The starting design is a 68-residue, three-helix minibinder lying against a STAS/SEC14 domain-containing protein from Desulfobacterales. Its second helix makes most of the contacts, with the first and third helping on either side. Every structure and outcome here is a computational prediction, with no assay behind it.

Target sequence: MRTQQMLPKDMLYFINQWCSKEIELFVDQVLLIRAQKKSPGFSYQETDLLQRINEGIPFDLQQKYNKLISKRENSTLTEKEYDDLLSLIDKIEKMDAQRIAYLSQLAKIRKTTLPQIMLDLGIKEPEIL

Starting binder: MIEELLKLYAKKKEMKREFVKSKSGNDEPFRQYMEIRREMRRALIAAADSTDDPETIEFIFDLASEFQ

Round 1 makes Arg37Phe and Arg41His in the binder's second helix, where the arginines form salt bridges with target Glu93 and Asp96, respectively. The pair ranks worse than the start. Phe37 packs against Glu93 and Leu129, and His41 hydrogen-bonds to Asp96, but neither seems to replace a charge pair.

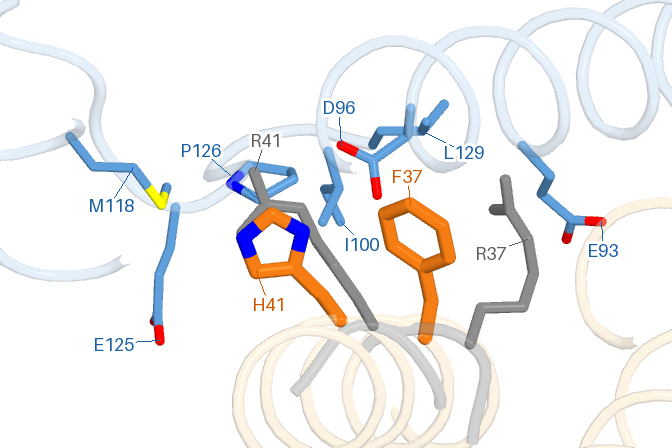
Arg37Phe and Arg41His near target Glu93, Asp96 and Leu129, with old side chains gray, new ones orange and target residues blue. In every panel, a dashed line is a polar contact in that particular model; the description keeps to bonds found in a majority of the models.

Round 2 combines Arg42Leu and Leu44Gly. Arg42 pairs with target Glu125, while Leu44 rests on target Ala97 and Ile100. This comes out far behind in the prediction. The binder cannot be placed reliably, perhaps because a salt bridge goes just as glycine loosens the helix.

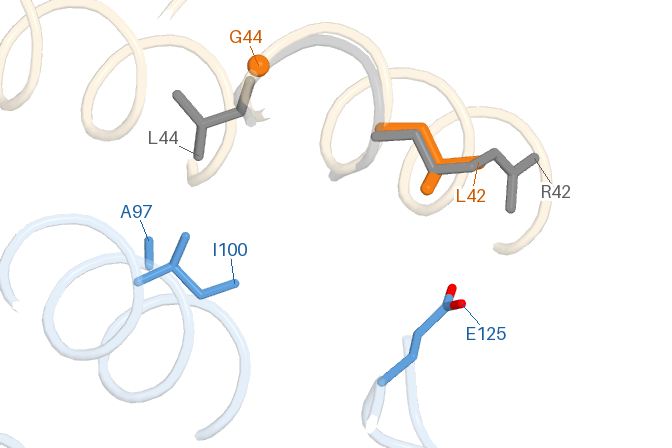
Arg42Leu and Leu44Gly with target Ala97, Ile100 and Glu125.

In round 3, Ser24Ala changes a loop residue with no lasting contact, and Arg42Glu reverses the charge facing target Glu125. The design ranks worse. Ala24 reaches target Tyr82, but Glu42 finds no stable partner, plausibly because acid now faces acid.

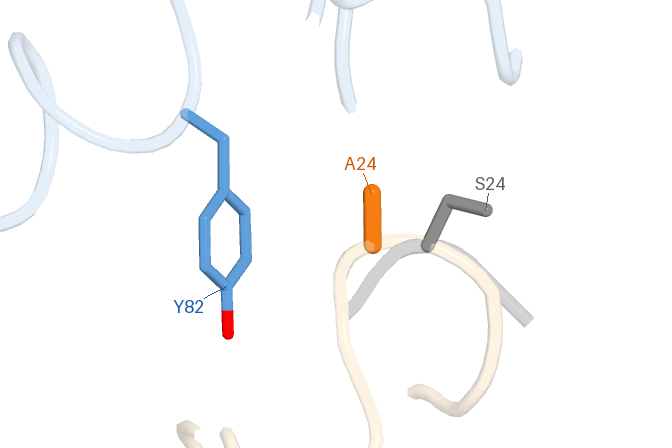
Ser24Ala beside target Tyr82.

Round 4 tries Phe19Tyr and Arg41Gln. Phe19, in the first helix, lies against target Tyr82 and Leu86; Arg41 pairs with target Asp96. The result ranks far worse. Tyr19 shifts to target Arg72 and Ile89, and binder Asp27 and Phe30 lose hold of Arg72. Neutral Gln41 also drops the salt bridge, so either mutation could be responsible.

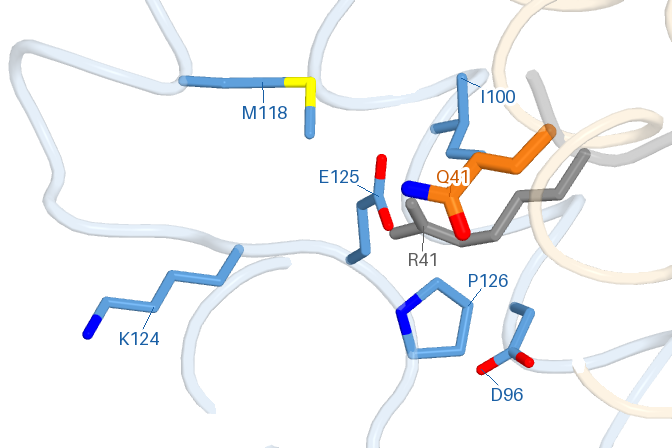
Arg41Gln near target Asp96, Ile100 and Pro126.

Round 5 brings Leu44Met and Phe61Tyr. Both original residues touch target Ile100, and Phe61, in the third helix, also covers Ala101 and Ser104. The prediction puts this far behind. Tyr61 keeps those partners, but Met44 loses target Ala97 and binder Ile45 loses Ile100, suggesting disturbed hydrophobic packing.

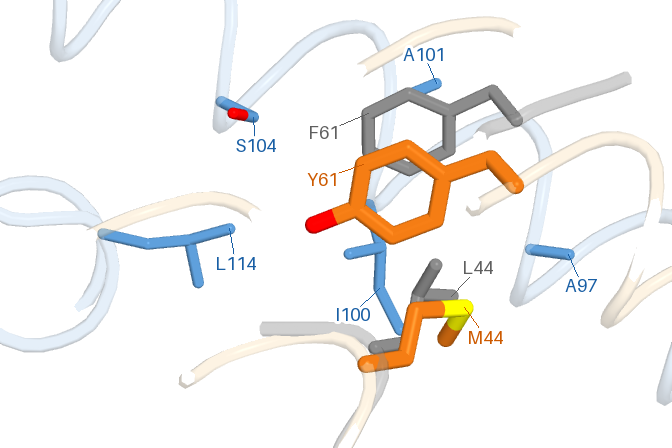
Leu44Met and Phe61Tyr around target Ala97, Ile100, Ala101 and Ser104.

Round 6 pairs Lys16Ala with Asp49Asn. Lys16 forms a salt bridge with target Asp90; Asp49 touches target Thr113 and hydrogen-bonds to the Leu114 backbone. This ranks far worse. No dependable binding position emerges, possibly because widely separated polar anchors are altered together.

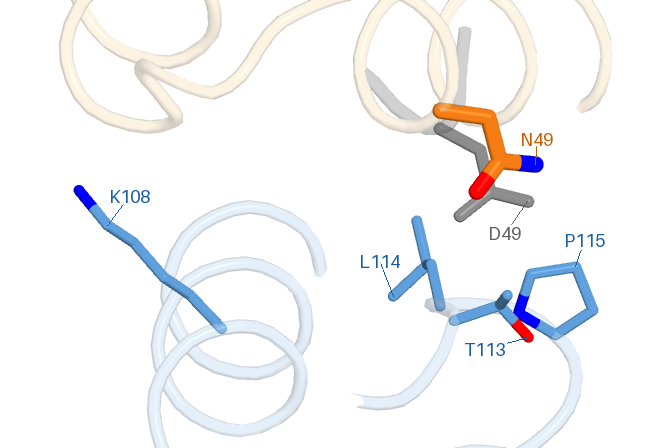
Asp49Asn beside target Thr113 and Leu114.

For round 7, the mutations are Phe30Tyr and Arg37Lys. Phe30 leans on target Arg72, and Arg37 engages target Glu93 and the Ile89 backbone. The design falls far behind in the prediction. Tyr30 has no consistent contact and Lys37 only grazes the target. Charge alone may not substitute for arginine's reach and branched hydrogen-bonding group.

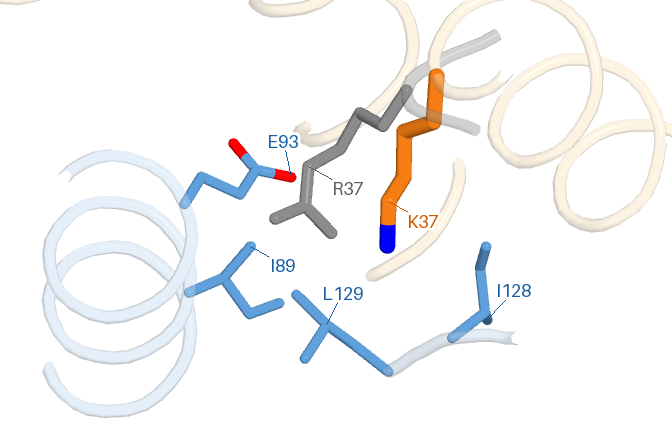
Arg37Lys near target Ile89, Glu93 and Leu129.

Round 8 makes Arg38Asn and Phe61Leu. Arg38 hydrogen-bonds to the backbone of the target's terminal Leu129, and Phe61 covers the patch around target Ala101. The pair ranks far worse. The modelled complex is too uncertain to show which shortened side chain matters.

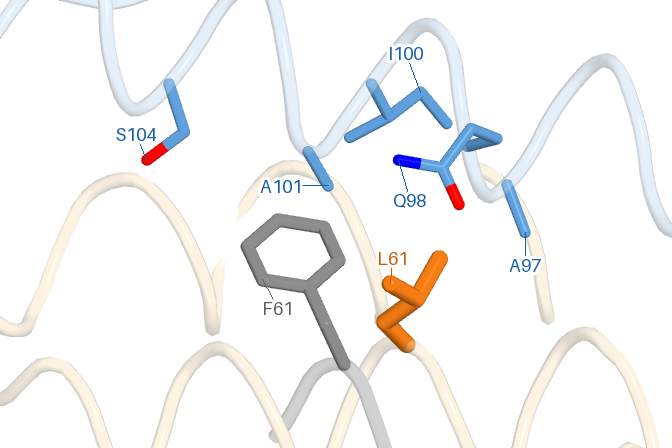
Phe61Leu facing target Ile100, Ala101 and Ser104.

Round 9 takes Arg38Gly and Ile57Phe, changing residues that touch target Leu129 and Lys108, respectively. It comes out far behind in the prediction. Gly38 scarcely meets the target, while Phe57 spreads onto target Ser104 and Gln105 and binder Phe61 loses Ser104. Crowding or a glycine-weakened helix could explain it.

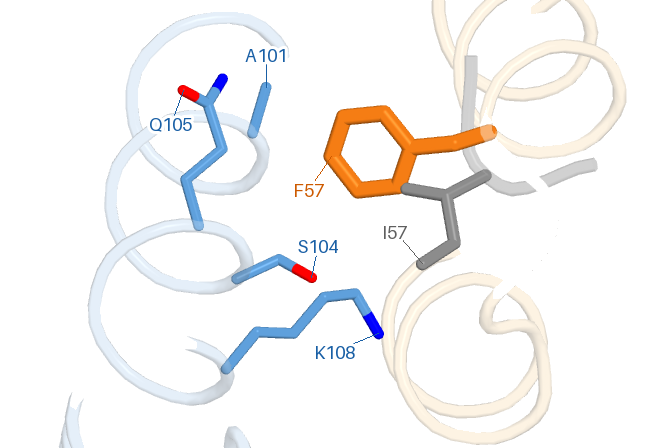
Ile57Phe near target Ser104, Gln105 and Lys108.

Round 10 introduces Phe30Lys and Gln68Met. Phe30 contacts target Arg72, whereas the terminal Gln68 only brushes the target around Glu93. This ranks worse. Met68 settles against target Glu93 and Ala97, but Lys30 holds on to nothing, perhaps repelled by Arg72.

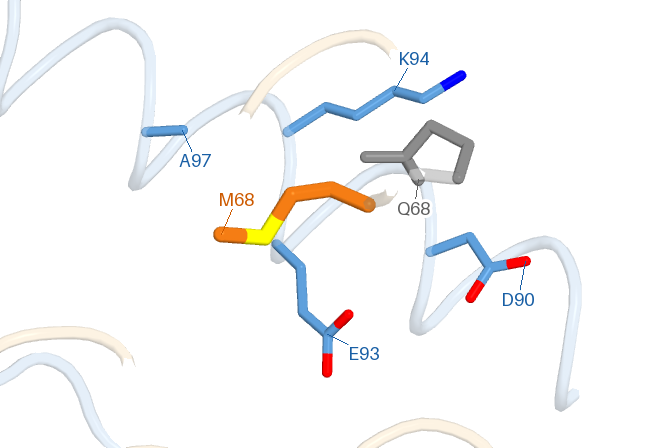
Gln68Met near target Glu93 and Ala97.

Round 11 tests Lys16Arg and Leu44Ile. Lys16 pairs with target Asp90, and Leu44 sits on target Ala97 and Ile100. The design comes out ahead in the prediction and becomes the running best, carrying both mutations forward. Arg16 keeps the salt bridge, while Ile44 makes no persistent target contact. Elsewhere, binder Ala48 gains a backbone hydrogen bond to target Lys108 and binder Arg37 packs against Leu129. The binder may be seated differently, but neither mutation can take sole credit.

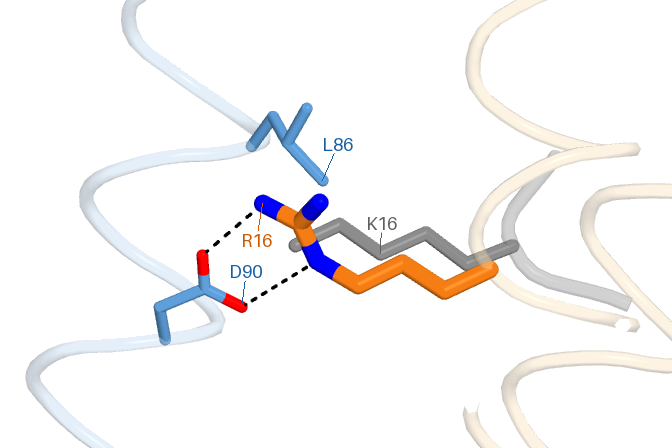
Lys16Arg beside target Leu86 and Asp90.

Round 12 adds Phe30Trp and Arg38Leu. In the running best, Phe30 touches target Ile69 and Arg72, and Arg38 hydrogen-bonds to the target's Leu129 backbone. The combination ranks better, so both mutations join the running best. Trp30 extends to target Ile89, Leu38 lies against Glu125, and binder Arg37 picks up backbone hydrogen bonds to Ile89 and Leu129. The larger ring probably fills more of a hydrophobic surface, while Arg37 appears to take over Arg38's job.

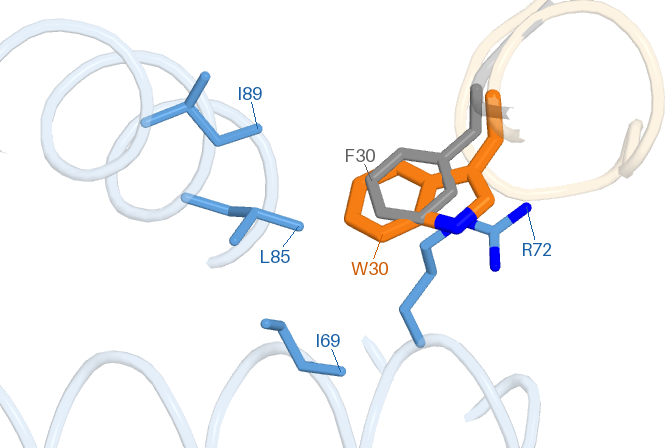
Phe30Trp among target Ile69, Arg72, Leu85 and Ile89.

Round 13 makes Phe19Ala and Ser65Thr. Phe19 now covers target Tyr82, Leu86 and Ile89; Ser65 just skims target Lys94 and Ala97. The prediction comes out about level, and neither mutation is kept. Ala19 retains the backbone hydrogen bond to Tyr82, and Thr65 touches Ala97. Binder Trp30 and Tyr33 gain contact with Leu86, which may compensate for the missing ring.

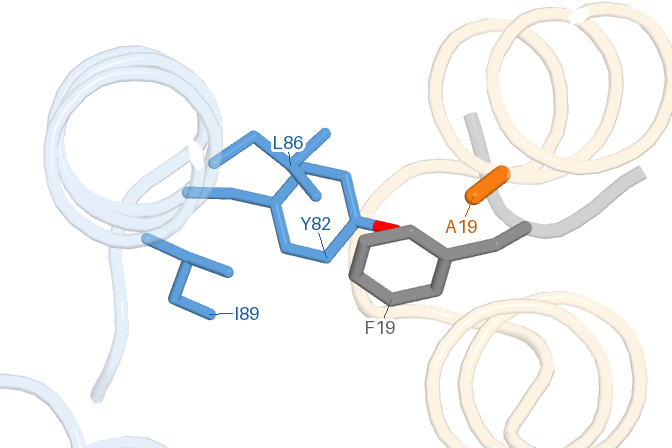
Phe19Ala with target Tyr82, Leu86 and Ile89.

Round 14 combines Leu38Tyr and Phe61Leu. Leu38 rests on target Glu125, and Phe61 spans target Ile100, Ala101 and Ser104. The design ranks far worse than the running best. Tyr38 hydrogen-bonds to the backbone of target Pro126 and Leu129, but binder Arg37 loses its backbone bonds and Leu61 touches only Ala101. The losses apparently outweigh the gains.

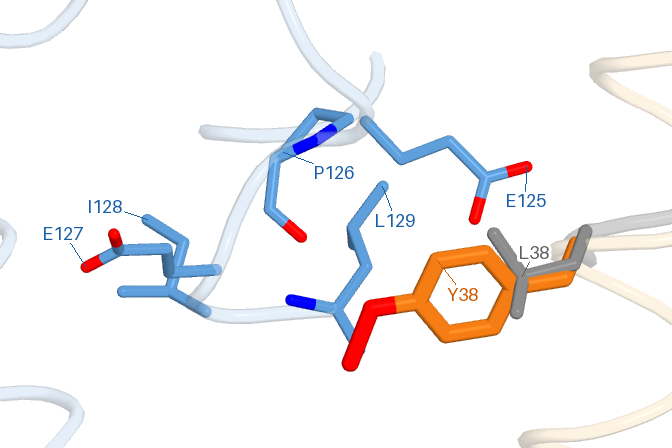
Leu38Tyr along the target's tail, from Glu125 to Leu129.

In round 15, Phe19Ala accompanies Phe61Val, removing the rings over the target's Tyr82 and Ala101 patches. This comes out behind in the prediction. Ala19 again keeps its backbone bond, while Val61 touches target Ala97 and Ala101 but misses Ile100 and Ser104. Since Phe19Ala was tolerated alongside Ser65Thr, Phe61Val is the likelier cause.

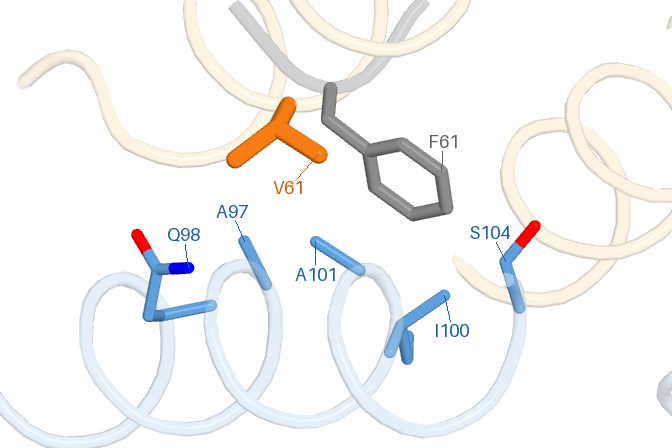
Phe61Val near target Ala97, Ile100, Ala101 and Ser104.

Round 16 makes Arg41Asp and Ile57Val. Arg41 pairs with target Asp96 and packs against Ile100 and Pro126; Ile57 only lightly meets target Ser104 and Lys108. The result ranks far worse. Asp41 retains only Ile100, Val57 remains marginal, and binder Arg37 loses its backbone bonds. Repulsion from Asp96 is the likeliest explanation.

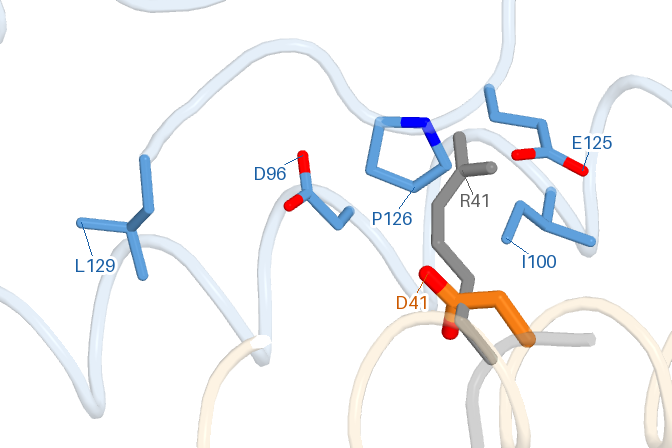
Arg41Asp near target Asp96, Ile100 and Pro126.

The best design overall is the one from round 12, carrying Lys16Arg, Phe30Trp, Arg38Leu and Leu44Ile. It ranks far better than the start, with a confidently predicted interface.

Final binder: MIEELLKLYAKKKEMRREFVKSKSGNDEPWRQYMEIRLEMRRAIIAAADSTDDPETIEFIFDLASEFQ

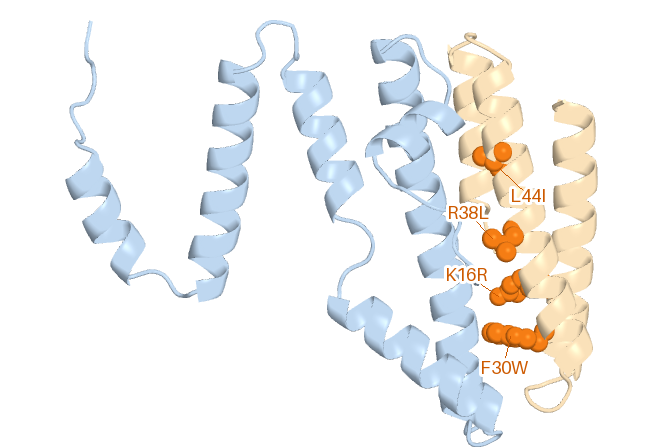
The final complex, with the target pale blue, the binder pale orange and side chains that differ from the start as orange spheres.

The predictions favor positive side chains facing this target's acids: binder Lys12 and Arg37 at Glu93, Arg16 at Asp90, Arg41 at Asp96 and Arg42 at Glu125. Binder Asp27 and Asp52 supply the opposite charge to target Arg72 and Lys108, and Asp49 holds the Leu114 backbone. For packing, the predictions favor binder Trp30 over target Ile69, Arg72 and Ile89, Ile45 against Ile100, Leu114 and Met118, and Phe61 across Ile100, Ala101 and Ser104. Leucine at 38 and isoleucine at 44 suit the best design, while the ring at 19 looks dispensable once Trp30 is present.

Because mutations came in pairs, individual blame remains an inference. Still, the predictions argue against replacing binder Arg37, Arg41, Arg42 or Phe61, putting like charges face to face, or introducing glycine into the second helix.